# Shaping a minibinder against a Eubacteriales transferase

The target is a transferase from Eubacteriales, and the sequence used here may be a single domain of it. The site lies toward its C-terminal end, where strands and loops offer backbone hydrogen bonds alongside hydrophobic side chains.

Target sequence: MNTVEEKLKRAQKLITKNISTEEMLEVLKIIGVGMTADEIESYRLWGDYMPLGDEHPYTKSERYLHILWELIDKVPLGINCTFAIPFRQTIAKNLFKKCGEGFVAAEGCRFNYGHQIEVGDNVSWNMGCYVDSKGGVSFGDFAMLTEYVKMGL

Starting minibinder, 88 residues: GWKKAEVDGFYAWAKVEDKTLTIKVQKSDDPDDNPTEVVIRNADGFDDLGSVTAEKVGDDTVKVVAKAKDDDGDVDPDNPVTLQLRLR

Computed backbone of the complex, before any changes:
């Protein structure tokens, strides 16, 4: 018996700032993604490729959290707001430089460097927003991005 | 210093200091109210602020555009920072 609520609670316990490869593989199972340890450890993102990503723009755990953020919108559970909204919030609380209470990101929201994002209380990003945070970005309390806002330099 | 933009009951202020761009937006012209704030640190190209403009795009939604100064002190049209915010 693995209700959506039970799946979410299990994922939330595994998603920490220093998430390990083994914990990442368990989260991937919860959201229905099959990958081996070797595959996930060799994974590289666009942010790894960009010029501002010197030698190592992400720690291993930061990269895993970015991968989870990208993957939730590519699996069936990502449509289910009961799972996906708190799943993204949990990622943000462990990845962002600062994440206040009540942060909400709708489906399709993306960013390049989540560990350089700060959000205050009750910040929301509506569907499809993009945040370019390569220089560091802070959203004050109650900041509400409308749908498909592309924010960046 | 702070530059100001105003459109149909929306008020925006922007400032650049030490390559940090701060944008404040609210439905009140009292700067001591509780504005929505966005801060962009290490804003490439923003050694100085050239302009801030505001456009109403909905009843509670405003588009704010900040542009830097170029080397000649004119507004640089390239690489603006654009925000579109729903207020309260």
């Amino acid at each position: 018996m693995n209700t959506v609520e039970e799946k979410l609670k299990r994922a939330q316990k595994l998603i920490t700032k220093n998430i390990s490869t083994e914990e990442m593989l368990e989260v991937l199972k919860i959201i229905g993604v099959g990958m081996t340890a070797d595959e996930i450890e060799s994974y590289r993102l666009w942010g790894d490729y960009m010029p501002l990503g010197d030698e190592h723009p992400y720690t291993k755990s930061e990269r895993y959290l970015h991968i989870l953020w990208e993957l939730i919108d590519k699996v069936p559970l990502g449509i289910n707001c009961t799972f996906a909204i708190p799943f993204r919030q949990t990622i943000a609380k462990n990845l962002f430089k600062k994440c206040g209470e009540g942060f909400v990101a709708a489906e399709g929201c993306r960013f390049n460097y989540g560990h350089q994002i700060e959000v205050g209380d009750n910040v929301s990003w509506n569907m499809g927003c993009y945040v370019d945070s390569k220089g560091g970005v802070s959203f004050g309390d109650f900041a509400m991005l409308t749908e498909y806002v592309k924010m960046g330099l | 210093g702070w530059k100001k933009a105003e459109v149909d009951g929306f008020y925006a202020w922007a400032k650049v200091e030490d390559k940090t761009l701060t944008i404040k937006v609210q439905k009140s012209d009292d700067p001591d109210d509780n504005p929505t704030e966005v801060v962009i640190r290490n804003a490439d190209g923003f050694d100085d602020l050239g302009s801030v403009t505001a456009e109403k795009v909905g009843d509670d939604t405003v588009k704010v555009v900040a542009k830097a100064k170029d080397d000649d002190g004119d507004v640089d049209p390239d690489n603006p920072v654009t925000l579109q915010l729903r207020l309260r």

All structures here are modelled, so every effect on binding is a prediction rather than a measurement.

Two binder strands form most of the starting interface. On strand 4, Glu37 and Val39 pair with the backbone of target Gly140 and Ser138, and Arg41 in the following loop makes a salt bridge to target Glu118. On strand 7, Gln84 and Arg86 pair with target Thr146 and Met144. Binder Ile40, Phe46, Val81 and Leu83 gather around target Met151 and Leu153. Each trial modifies the current lead, the best design so far, and is compared with it.

## Strand 6 beside target Thr146

Trial 1 makes the substitution Thr61→Val, which is computed to be favorable. The threonine only grazes target Thr146, whereas valine settles against it. Exchanging a hydroxyl for a methyl keeps the shape and probably gives a better nonpolar contact. Elsewhere, binder Val38 meets target Phe139 and binder Asp44 forms a salt bridge with target Lys134, while binder Gln84 loses touch with target Val149, so the benefit need not be purely local. Val61 is carried forward.

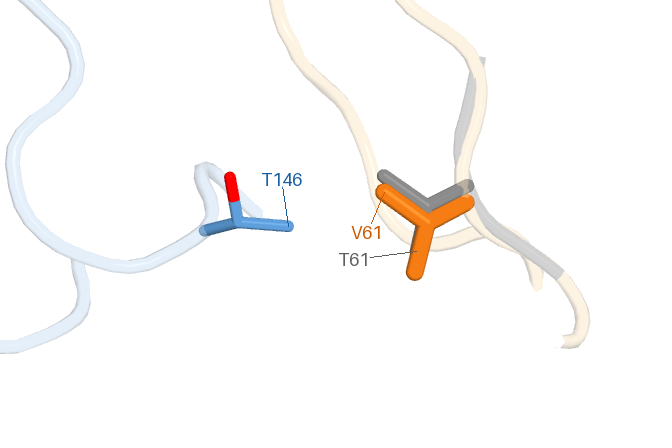
Thr61→Val beside target Thr146, with the old side chain in gray, the new one in orange and the target in blue. Only one of the repeated predictions is pictured each time, with dashes for its possible hydrogen bonds; a bond that most other predictions lack is treated as absent in the text.

## Strand 4 along target Ser138 and Phe139

With Val38→Thr in trial 2, the modelled interaction gets weaker. Both residues lie against target Phe139, but threonine brings a hydroxyl to an aromatic surface that probably repays little of the cost of shedding water. Binder Asn42 also loses its hydrogen bond to the backbone of target Gly135. Valine stays.

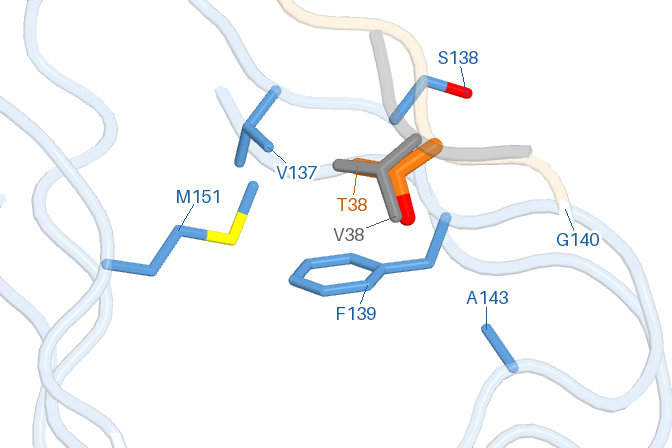
Val38→Thr among target Val137, Phe139, Ala143 and Met151.

Trial 3, Val38→Leu, is expected to reduce affinity. Leucine keeps the contact with target Phe139 and even reaches target Met151, so extra hydrophobic contact is not enough. It branches farther from the backbone than valine, which may suit the strand or the available space less well. The current lead is unchanged.

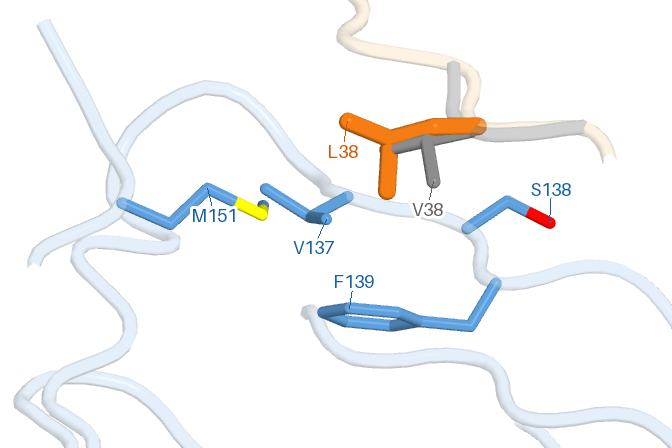
Val38→Leu with target Val137, Ser138, Phe139 and Met151.

In trial 4, Val38→Ile is computed to be strongly favorable. Isoleucine rests on target Phe139 just as valine does, so no new partner accounts for the gain. My reading of the three variants is that this position prefers a fully nonpolar, beta-branched side chain, with isoleucine's extra carbon improving the fit. Ile38 joins the current lead.

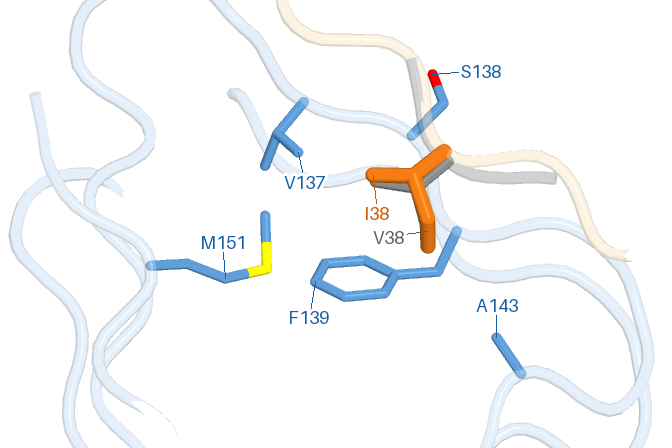
Val38→Ile among target Val137, Phe139, Ala143 and Met151.

Trial 5 introduces Val39→Ala, and it is predicted to be harmful. The backbone hydrogen bond to target Ser138 survives, leaving no lost contact to blame. Alanine has a lower strand propensity than valine and may hold the pairing geometry less firmly. Val39 is retained.

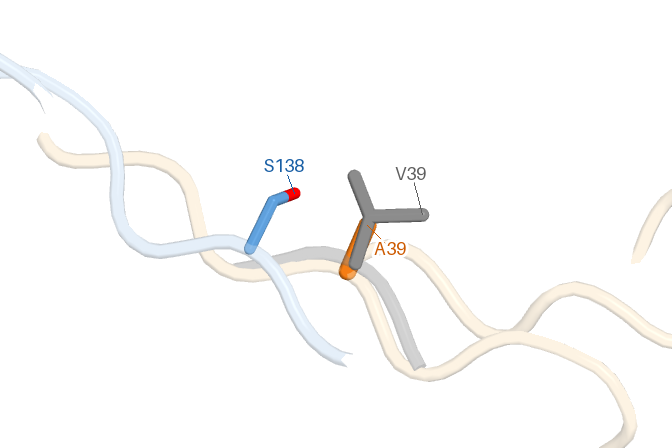
Val39→Ala next to target Ser138.

## Strand 7 at target Met144

Arg86→Leu, in trial 6, is computed to be unfavorable and is dropped. Either residue pairs with the backbone of target Met144 and lies against that residue, so the contacts do not explain the difference. Arginine's long, flexible chain may follow the methionine better while leaving its charge in water.

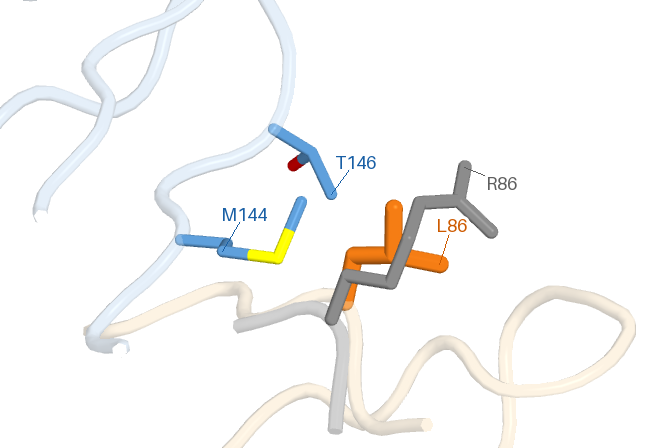
Arg86→Leu with target Met144 and Thr146.

## Strand 4 and the adjoining loop

Trial 7 combines Ile40→Phe with Pro80→Ala, and the modelled interaction gets stronger. Phenylalanine contacts target Val137 and Met151, as isoleucine does, but offers them a broader hydrophobic face. On strand 7, both proline and alanine merely brush target Gly152 and Leu153, although removing proline could relax the backbone.

The loop changes too. Binder Arg41 gains a hydrogen bond to the backbone of target Gln116 and leans on target Glu118, while approaching the like charge of target Lys97. Binder Asn42 gives up a hydrogen bond to the backbone of target Gly135. Neither substitution can be credited alone, and both are carried forward.

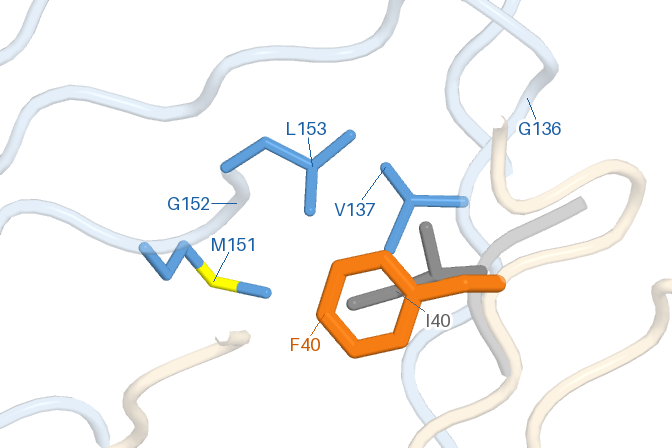
Ile40→Phe near target Val137, Met151 and Leu153.

Trial 8 pairs Phe40→His with Arg41→Asp and is expected to reduce affinity sharply. Histidine still touches target Val137 and Met151, but places a polar ring against them. Aspartate keeps the backbone pairing and contact with target Gly136, yet loses the salt bridge to target Glu118 and the hydrogen bonds to target Gln116, Val137 and Ser138. Binder Gln84 also parts from target Val149. Burying a polar ring and bringing a negative charge toward the glutamate are both plausible costs, which this trial cannot separate. Neither substitution is kept.

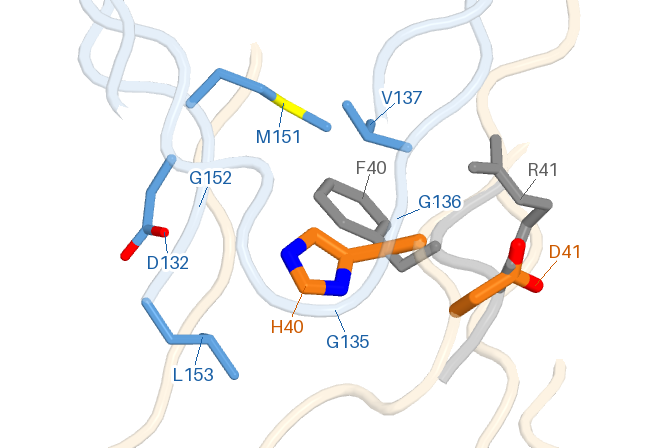
Phe40→His and Arg41→Asp with target Gly136, Val137, Met151 and their neighbors.

In trial 9, Val39→Ile together with Arg41→His is predicted to be harmless, with no clear gain. Ile39 preserves the backbone bond to target Ser138. His41 gives up the salt bridge to target Glu118, but lies along target Gly136, Val137 and Ser138 and keeps hydrogen bonds to the glycine and serine. This suggests that the salt bridge is dispensable when other contacts take its place. The current lead stands.

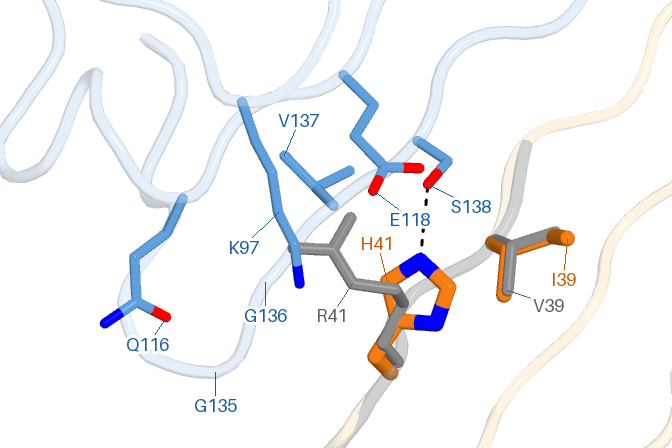
Val39→Ile and Arg41→His near target Glu118, Gly136, Val137 and Ser138.

Trial 10 makes Val39→Ile alone, and the modelled interaction is essentially unchanged. Both residues are beta-branched and pair with target Ser138 through the backbone, so the extra carbon apparently adds little. It therefore seems unlikely that Ile39 hides a large histidine penalty in trial 9. Val39 remains.

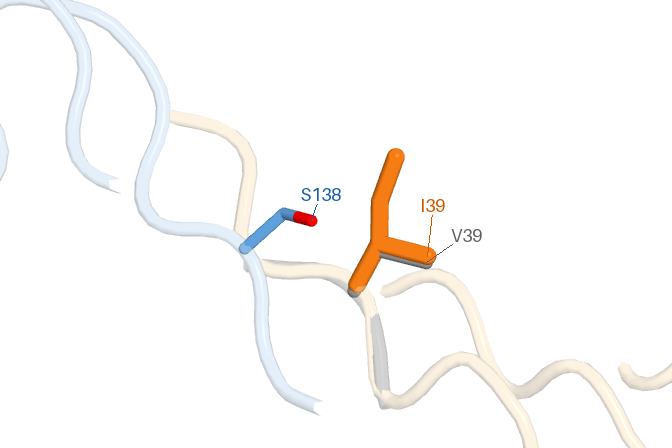
Val39→Ile beside target Ser138.

Glu37→Arg, in trial 11, is computed to be strongly unfavorable. The backbone bond to target Gly140 persists, but farther along, binder Arg41 loses its hydrogen bonds to the backbones of target Gln116 and Val137 and its close packing against target Glu118. The charge reversal may disturb the electrostatics or seating of this segment, though the local contacts do not show how. It is discarded.

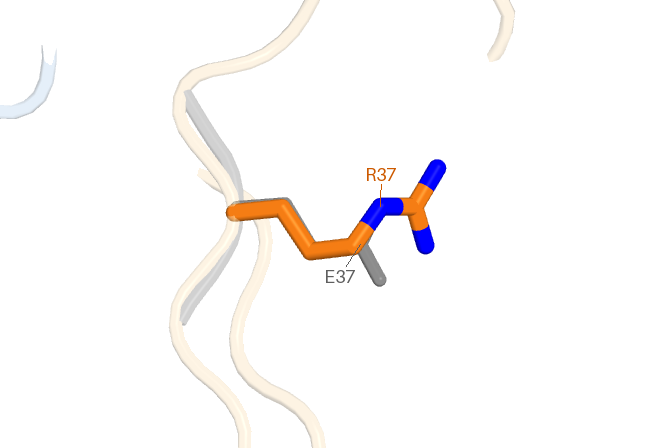
Glu37→Arg, with no target residue near enough to be drawn.

Trial 12, Glu37→Leu, is expected to leave affinity about the same. Leucine makes the same backbone bond to target Gly140. The negative charge thus appears unnecessary, and the penalty in trial 11 more likely comes from adding arginine than from removing glutamate. The current lead keeps Glu37.

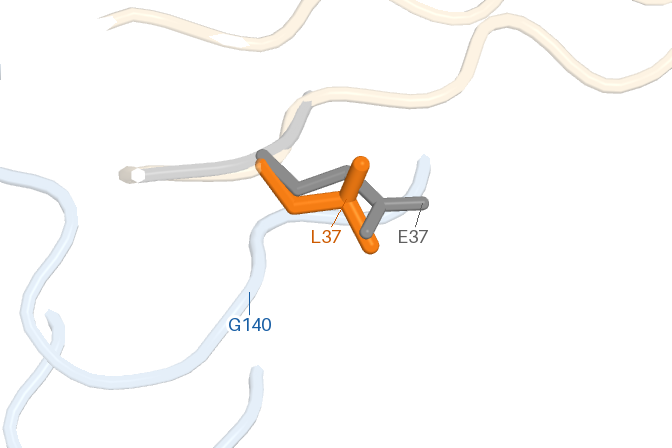
Glu37→Leu next to target Gly140.

## Around the rim of the interface

For trial 13, Ala80→Val is computed to be neutral. Like alanine, valine only skims target Gly152 and Leu153, so its added bulk probably finds little to cover. Ala80 stays.

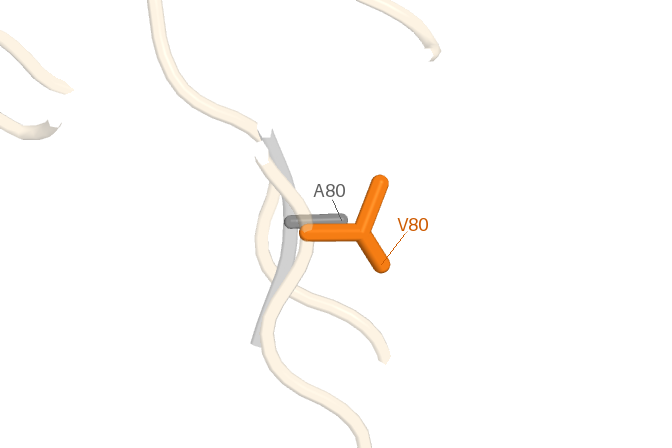
Ala80→Val, with no target residue close enough to appear.

Trial 14 joins Lys3→Glu to Val39→Ile, and the pair is predicted to be harmless but no improvement. Position 3, on strand 1, has no lasting contact with the target in either form, and Ile39 again keeps the backbone bond to target Ser138. A charge reversal at this position seems to matter little. Neither substitution is adopted.

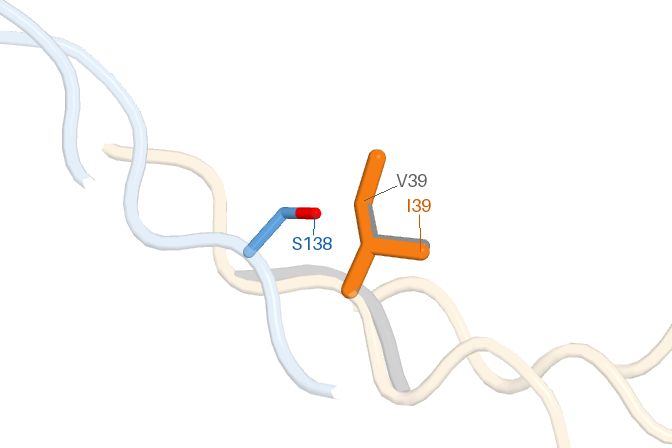
Val39→Ile alongside target Ser138.

With Arg88→Ser in trial 15, the modelled interaction gets weaker. The binder's terminal arginine lies against target Phe142, whereas serine makes no persistent contact. Serine is probably too short to cover the aromatic ring, and Arg88 is retained.

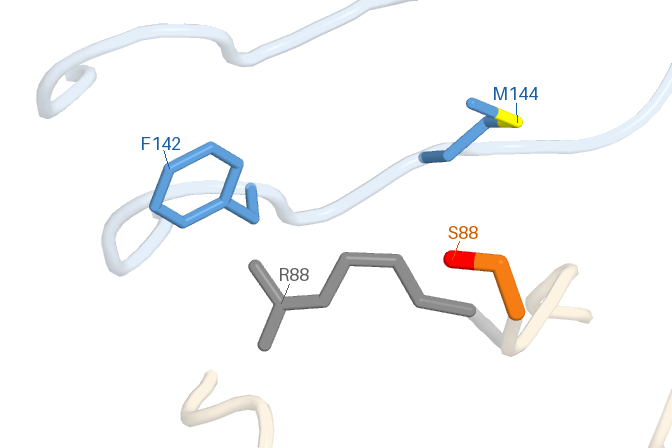
Arg88→Ser with target Phe142 and Met144.

Trial 16 combines Arg41→His with Asp74→Asn, and predicted affinity hardly moves. Histidine again trades arginine's reach to target Gln116 and Glu118 for close contact along target Gly136 to Ser138. Loop position 74 has no stable target partner before or after. This agrees with trial 9, and the current lead is kept.

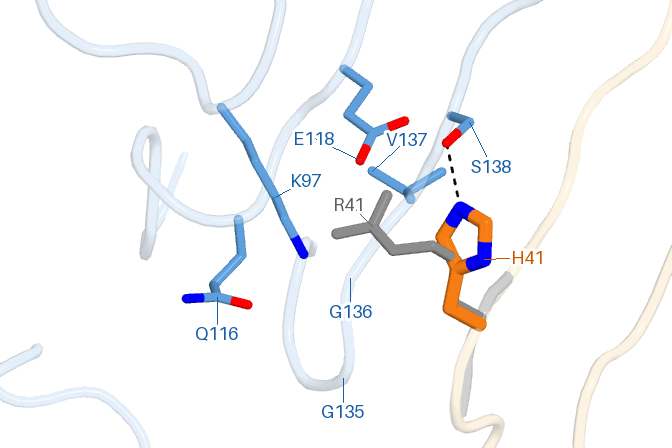
Arg41→His near target Gln116, Glu118, Gly136 and Ser138.

## The whole interface

The best design overall comes from trial 7 and carries Thr61→Val, Val38→Ile, Ile40→Phe and Pro80→Ala. Its modelled interaction is much stronger than that of the starting design, and its interface is predicted with confidence.

Final sequence: GWKKAEVDGFYAWAKVEDKTLTIKVQKSDDPDDNPTEIVFRNADGFDDLGSVTAEKVGDDVVKVVAKAKDDDGDVDPDNAVTLQLRLR

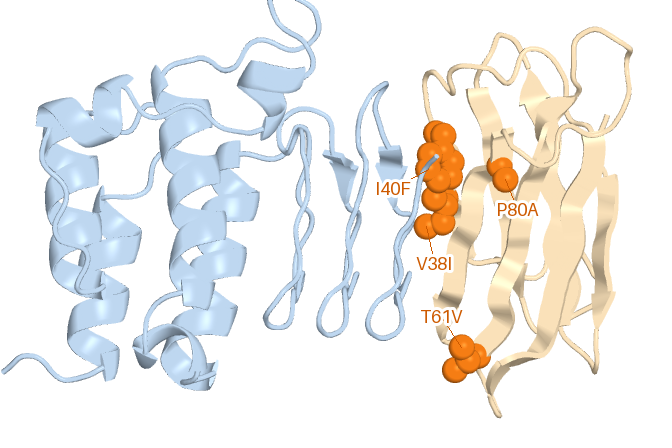
The final complex, with the target in pale blue, the binder in pale orange and the side chains that differ from the start as orange spheres.

The predictions favor a binder that pairs two strands with the target's backbone, through binder positions 37 and 39 on one side and 84 and 86 on the other, and supports them with well-fitted hydrophobic side chains. The clearest preference is isoleucine at 38 against target Phe139. Valine at 61 suits target Thr146, and phenylalanine at 40, against target Val137 and Met151, is favored in combination with alanine at 80. Binder Phe46, Val81 and Leu83 cover target Met151 and Leu153, though no trial varies them.

Around that core, the models favor a beta-branched residue at 39 and arginine at 86 and 88, lying against target Met144 and Phe142. Position 41 accepts arginine or histidine, both hydrogen bonding to target Ser138, and position 37 accepts glutamate or leucine. The predictions argue against threonine or leucine at 38, alanine at 39, leucine at 86 and serine at 88, and most strongly against arginine at 37 or the pairing of histidine at 40 with aspartate at 41.